Scientist: What is the target?

Colleague: It is RaiA, a ribosome-associated translation inhibitor from Lentisphaerota. The binder is a nanobody of 126 residues.

Scientist: I have the two sequences, numbered sequentially along each chain and not by an antibody scheme.

Target: MSVTISVKNGNISETLKEYAQNKAAKLIEDFPRITTVTIVLDMQKTRSKAEIIVRAKQTDIEADAETYDMYESVDTIIEKAYAQLKKQHDKITEHRKA

Starting nanobody: EVQLVESGGGLVQAGDSLRLSCTASGRIISTYPMAWFRQAPGKEREFVSVIYAKYGVTDYADSVRGRFSISADSAKNTVYLQMNSLKPEDTAVYYCAVTSVRVDVSELRTENVLHWGQGTQVTVSS

Predicted structure:
Amino acid sequence: MSVTISVKNGNISETLKEYAQNKAAKLIEDFPRITTVTIVLDMQKTRSKAEIIVRAKQTDIEADAETYDMYESVDTIIEKAYAQLKKQHDKITEHRKA
Amino acid sequence: EVQLVESGGGLVQAGDSLRLSCTASGRIISTYPMAWFRQAPGKEREFVSVIYAKYGVTDYADSVRGRFSISADSAKNTVYLQMNSLKPEDTAVYYCAVTSVRVDVSELRTENVLHWGQGTQVTVSS
């Protein structure tokens, strides 16, 4: 299991990288089937884009967000990934209980 | 209308502690990064510390790291700067500031400031 924070453009502080890494770690805690999480940060002038790629045993998911605030963009991709992973988890659980 | 009111400055001896307060109007502290800057006589304003309470993020200039601590009480709409182990070189006017969300909360400069307080004097004698 690994978390990778990649910077495409811009000067991204260690504080922001740590924030993103901590958010990814909490996502992994809730979904133990995750094998890797990659977050790509791209900060240009007035637009801040974040992208997340999650690889898990039975599914891969990805999401992105672009706002004026990179912390908001990071929170948004985590929320989107959580929602997608939750939906897949509920489908698996529903089938096993049949 | 944004209002930032600093308090807590004074004259102290080297090694002493002081706590500065900055009370902001509205929901500014829960919405925007808040920073302390300082200006020593004859020098430019320089970054001291920042808190982005919405995301639980803080940072400090290297010259104060380990001695100063920034915190916020969103219910009181107040940011605090606890200054320990004060040195004569910490003598300055300290300004509370609201900063832009369009920059990372590190490497803040005066051009990133949206609103300044009026400042509070801190004097540290040897």

Where is the site?

Colleague: It lies mainly on helices and their neighbouring loops. From the binder's CDR2, Tyr52 hydrogen-bonds to target Asp69 and leans on Tyr71, Tyr55 lies against Tyr19, Tyr71, Glu72 and Asp75, and Val57 meets Tyr71. From CDR3, Val101 rests on target Asp69, Arg102 on Tyr68 and Val105 on Tyr71, while Asp104 hydrogen-bonds to Ser13 and touches Leu16. All structures and binding effects here come from computation, not measurement.

Scientist: How do Thr31 to Ser and Ser106 to Gly together affect the nanobody's binding strength?

Colleague: Predicted binding strength increases, making this variant the current lead. Position 31, in CDR1, has no steady contact either way, and 106, in CDR3, only grazes target Ser13 before and after. Glycine may let the loop settle better, but neither substitution can take the credit alone.

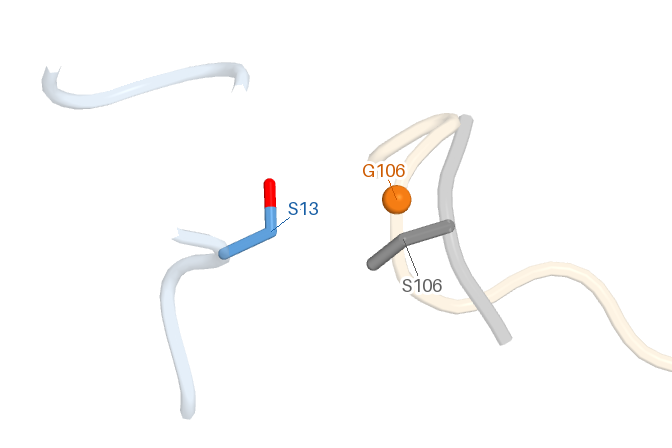
Ser106 to Gly beside target Ser13, with the old side chain gray, the new one orange and target residues blue. The close-ups each come from a single predicted structure, whose polar contacts are dashed; a bond that most other predictions lack is treated as absent in the text.

Scientist: Would Val57 to Ala with Arg102 to Leu count as affinity-maturing?

Colleague: No, predicted affinity erodes sharply. In the lead, Val57 reaches both target Tyr19 and Tyr71, whereas the smaller alanine keeps only Tyr71. Leu102 still meets target Tyr68 but lacks arginine's charge, and binder Asp104 loses a contact the lead makes with target Met43. Either substitution could be responsible.

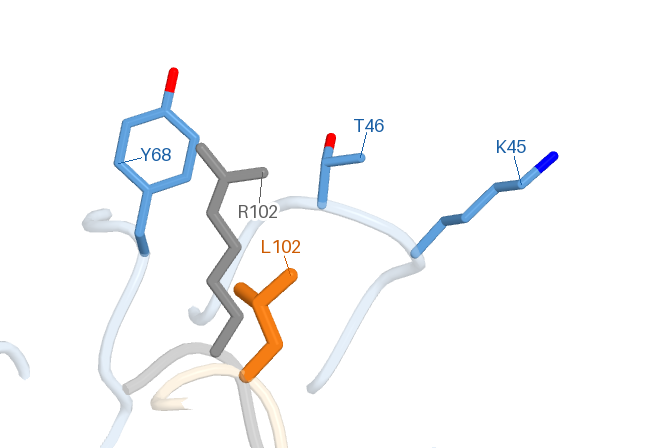
Arg102 to Leu near target Lys45, Thr46 and Tyr68.

Scientist: What happens to affinity with Val101 to Thr and Asp104 to Met?

Colleague: Predicted affinity falls steeply, and the variant has no reliable placement on the target. Asp104 normally hydrogen-bonds to both the backbone and side chain of target Ser13, which methionine is poorly equipped to do. That is a plausible cause, though threonine also changes the residue lying on target Asp69.

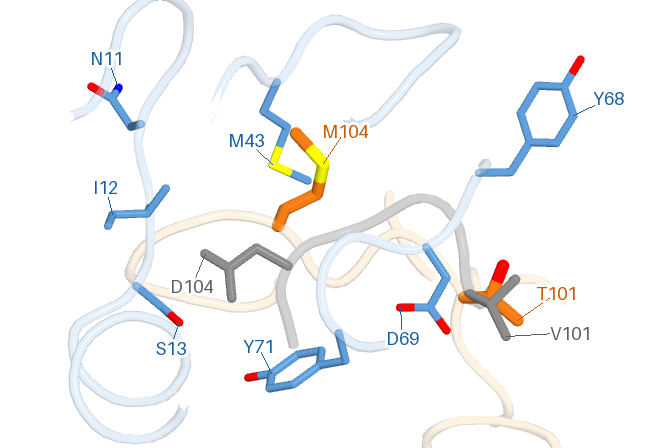
Asp104 to Met and Val101 to Thr, with target Ser13, Met43, Tyr68 and Asp69.

Scientist: I'm thinking about Asp59 to Leu with Gly106 to Leu. Worth it?

Colleague: Probably not; binding is predicted to fall a long way. The lead's Asp59, in CDR2, hydrogen-bonds to target Thr15, while leucine merely rests there. Leu106 presses on target Ser13, and binder Glu107 gains a hydrogen bond to Asn11. However, Val57, Asp104 and Val105 lose target Tyr19, Met43 and Tyr71 respectively, suggesting that the nanobody sits less snugly.

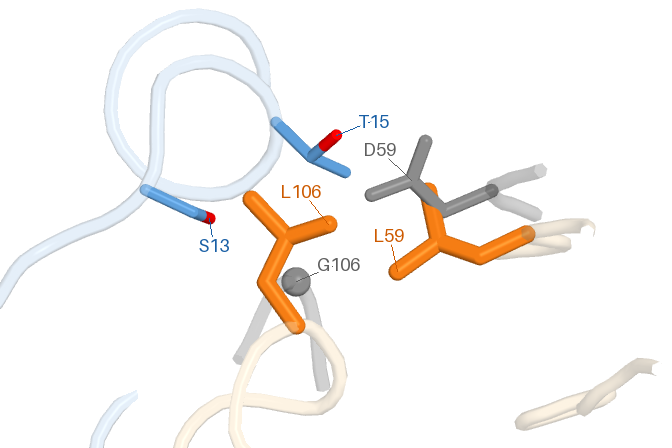
Gly106 to Leu and Asp59 to Leu beside target Ser13 and Thr15.

Scientist: What is the impact of Asp104 to Pro with Glu107 to Lys?

Colleague: Computed binding strength decreases greatly, with no trustworthy bound structure. Proline removes the carboxylate that holds target Ser13 and constrains the CDR3 backbone. Lysine reverses the charge at a position that only brushes Ser13. Losing Asp104 is again a suspect, but it is not isolated.

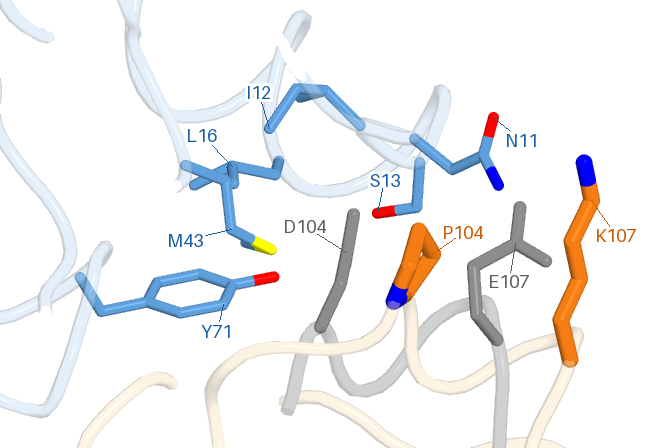
Asp104 to Pro and Glu107 to Lys near target Asn11, Ser13, Leu16 and Met43.

Scientist: Would Glu107 to Asn by itself mature affinity?

Colleague: Yes, it is predicted to, and it becomes the current lead. Where glutamate hardly touches target Ser13, asparagine forms a hydrogen bond to the backbone of Asn11. A short, neutral amide can both donate and accept hydrogen bonds, which probably suits this loop's exposed backbone.

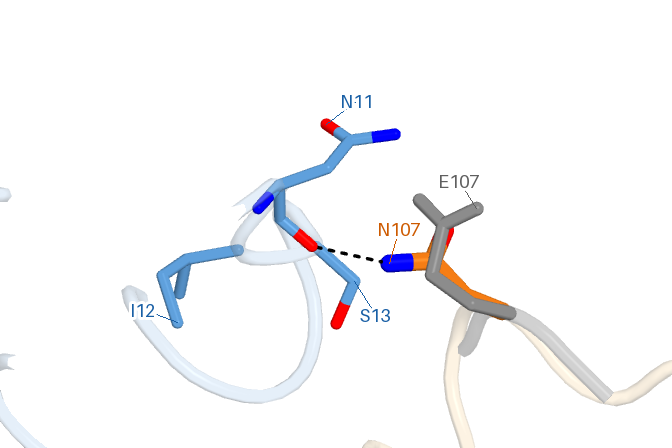
Glu107 to Asn beside target Asn11, Ile12 and Ser13.

Scientist: Where does affinity go when Val101 to Ile is introduced?

Colleague: Modelled affinity holds steady, so the lead keeps valine. Valine touches target Tyr68 and Asp69 in this lead, and isoleucine only Asp69. The extra carbon seems to be tolerated without adding anything useful.

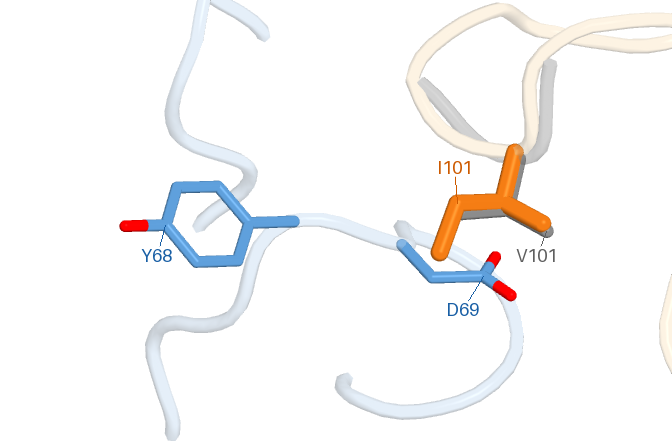
Val101 to Ile beside target Tyr68 and Asp69.

Scientist: Is Val57 to Ile together with Val101 to Ile worth having?

Colleague: Probably not; weaker binding is expected. Ile101 again touches only target Asp69, and since it is neutral alone, suspicion falls on Ile57. That residue meets target Tyr19 and Tyr71 just as valine does, so the contacts don't explain the loss. The space by those rings may favor the smaller valine.

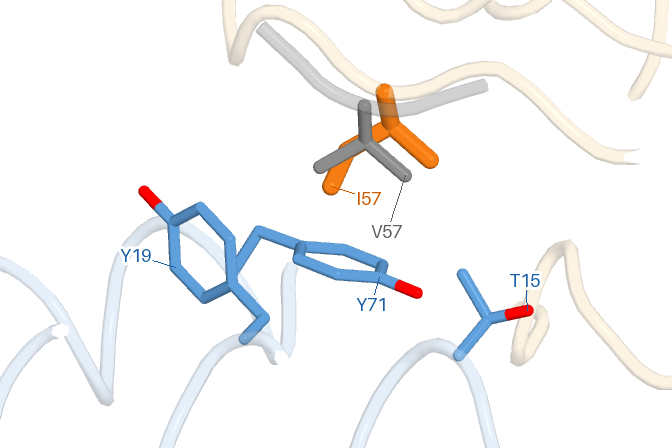
Val57 to Ile near target Thr15, Tyr19 and Tyr71.

Scientist: How does Gly106 to Gln affect binding strength?

Colleague: Predicted binding strength decreases markedly. Glycine just skims target Ser13 and Thr15, whereas glutamine sits against Ser13. Meanwhile, binder Asp59 loses its hydrogen bond to Thr15, Asp104 loses Met43 and Val105 loses Tyr71. Those last two losses also accompany Leu106, so bulk here probably pushes CDR3 out of place.

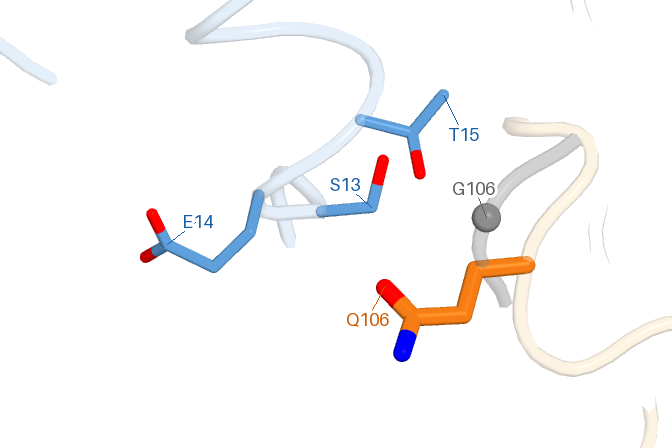
Gly106 to Gln beside target Ser13, Glu14 and Thr15.

Scientist: Would Tyr52 to Arg be an affinity-maturing change?

Colleague: No, computed affinity stays flat, and the lead keeps tyrosine. Arginine makes a salt bridge with target Asp69 in place of tyrosine's hydrogen bond, but gives up the ring's packing against Asp69 and Tyr71. The gain and loss appear to cancel.

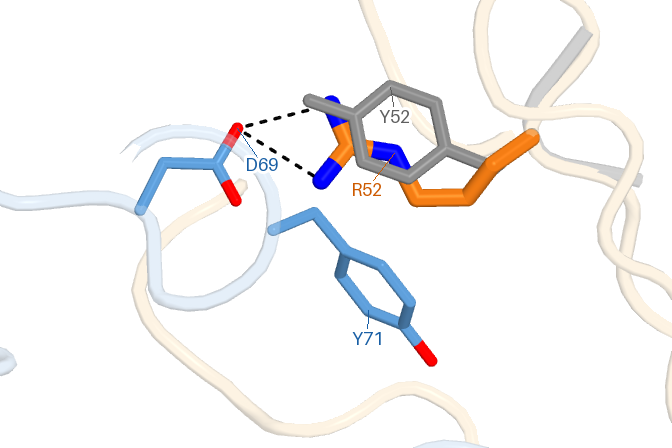
Tyr52 to Arg beside target Asp69 and Tyr71.

Scientist: What happens to affinity with Tyr52 to Phe and Tyr55 to Asp?

Colleague: Predicted affinity falls heavily, and the binding position becomes uncertain. Phenylalanine lacks the hydroxyl that bonds to target Asp69. Aspartate replaces a broad ring with a negative charge near target Glu72 and Asp75, where repulsion is likely. Both could contribute.

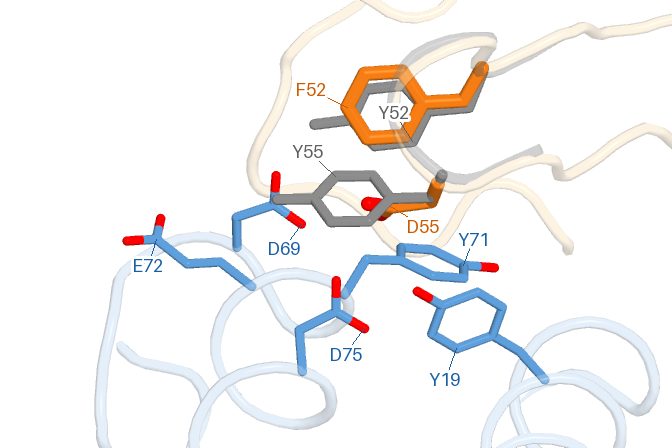
Tyr55 to Asp and Tyr52 to Phe, laid onto the earlier design's pose, near target Tyr19, Asp69, Tyr71, Glu72 and Asp75.

Scientist: And Tyr55 to Pro alone, is that worthwhile?

Colleague: Probably not; a large drop in binding is predicted, again without a dependable pose. Tyr55 spans target Tyr19, Tyr71, Glu72 and Asp75. Proline cannot cover that surface and may also distort CDR2. Together with the previous variant, this suggests that the ring is an anchor.

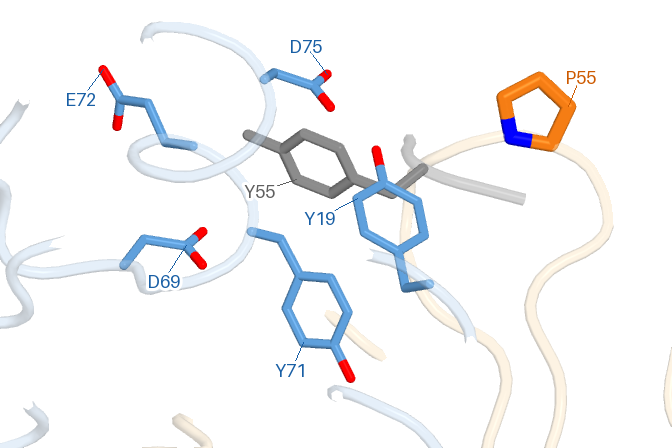
Tyr55 to Pro, laid onto the earlier design's pose, near target Tyr19, Tyr71, Glu72 and Asp75.

Scientist: What do Ile29 to Leu and Val103 to Ala do to binding strength?

Colleague: Predicted binding strength increases, and both pass into the current lead. Position 29, in CDR1, makes no lasting contact with either residue. Position 103, in CDR3, only grazes target Met43 before and after. The contacts offer no explanation.

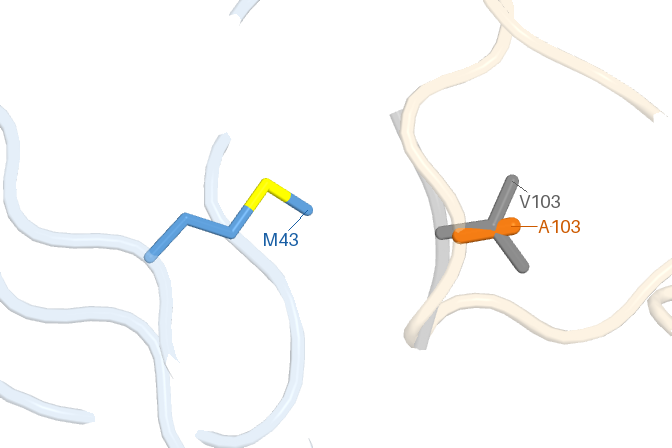
Val103 to Ala beside target Met43.

Scientist: Would the reversal, Ala103 to Val, mature affinity?

Colleague: No, it erodes predicted affinity, so alanine stays. Leu29 is still present, which isolates a benefit from Ala103. The touch on target Met43 remains faint, so the reason may be that a small, unbranched residue suits the loop's shape beside Asp104.

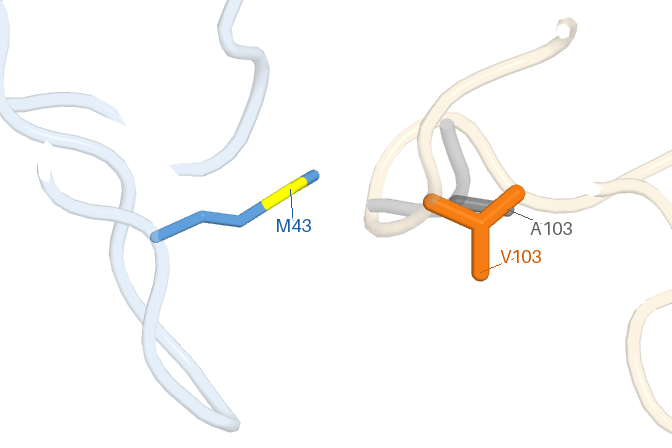
Ala103 to Val beside target Met43.

Scientist: How does affinity respond to Arg102 to Gln with Gly106 to Ser?

Colleague: Modelled affinity falls. Glutamine keeps arginine's contact with target Tyr68, and Ser106 adds a hydrogen bond to Ser13, but binder Asn107 loses its bond to the Asn11 backbone. This fits a preference for glycine at 106, though the lost arginine may also matter.

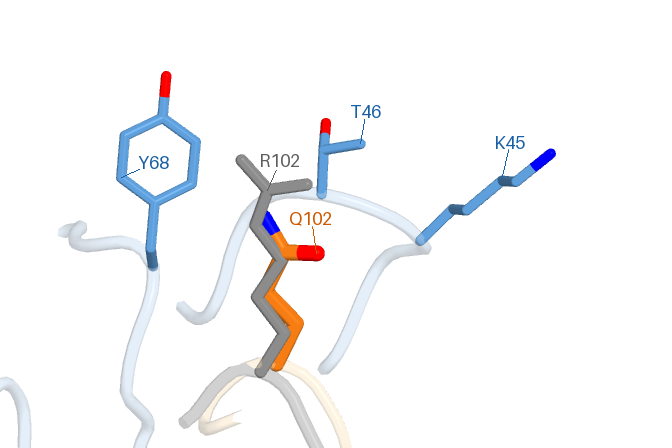
Arg102 to Gln near target Lys45, Thr46 and Tyr68.

Scientist: I'm considering Arg102 to Phe with Asn107 to Gly. Worth it?

Colleague: Probably not; binding is predicted to weaken severely, with no convincing bound arrangement. Glycine removes the side chain that bonds to target Asn11 and rests on Ser13. Phenylalanine puts a rigid ring where a flexible, charged chain lies along target Tyr68. Their effects can't be separated.

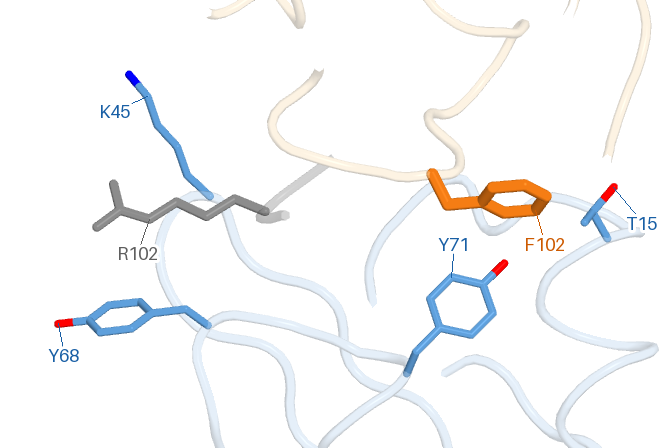
Arg102 to Phe, laid onto the earlier design's pose, near target Lys45, Tyr68 and Tyr71.

Scientist: What is the impact of Val101 to Pro with Arg102 to Lys?

Colleague: Computed binding strength decreases. Position 101 still touches target Asp69 and 102 still touches Tyr68, so the contacts don't account for it. Proline may strain the loop, or lysine may cover the tyrosine ring less well than arginine's flat guanidinium group.

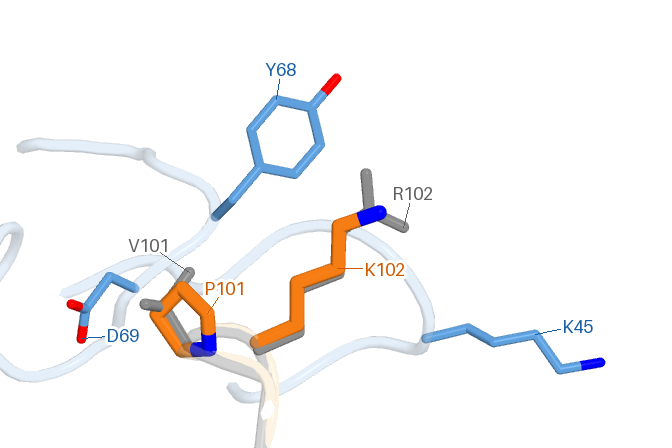
Arg102 to Lys and Val101 to Pro near target Lys45, Tyr68 and Asp69.

Scientist: Which design comes out best overall?

Colleague: The one carrying Ile29 to Leu, Thr31 to Ser, Val103 to Ala, Ser106 to Gly and Glu107 to Asn. It is predicted to bind far better than the start, with a confidently modelled interface.

Its sequence is: EVQLVESGGGLVQAGDSLRLSCTASGRILSSYPMAWFRQAPGKEREFVSVIYAKYGVTDYADSVRGRFSISADSAKNTVYLQMNSLKPEDTAVYYCAVTSVRADVGNLRTENVLHWGQGTQVTVSS

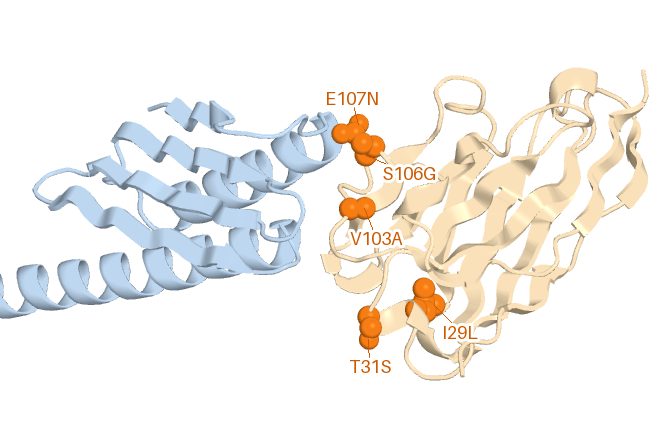
The whole final complex, with the target pale blue, the binder pale orange and side chains that differ from the start as orange spheres.

Scientist: So what does this target want from a binder?

Colleague: In CDR2, the predictions favor Tyr55 spread across the target's helices, Val57 against target Tyr19 and Tyr71, and a polar partner for target Asp69 at position 52, either tyrosine or arginine. Asp59 supplies a hydrogen bond to target Thr15.

In CDR3, they favor short polar side chains facing the target's loop: Asp104 for Ser13 and Asn107 for the Asn11 backbone. Valine or isoleucine serves at 101, Val105 meets target Tyr71, and Arg102 lies on Tyr68. Every variant replacing Asp59, Arg102 or Asp104 fares worse, though always alongside another substitution.

They also favor keeping the near-contact positions small, with Ala103 and Gly106. The things to avoid are bulk at 106, loss of the ring at 55, probably any resizing of Val57, and new contacts that come at the cost of established ones.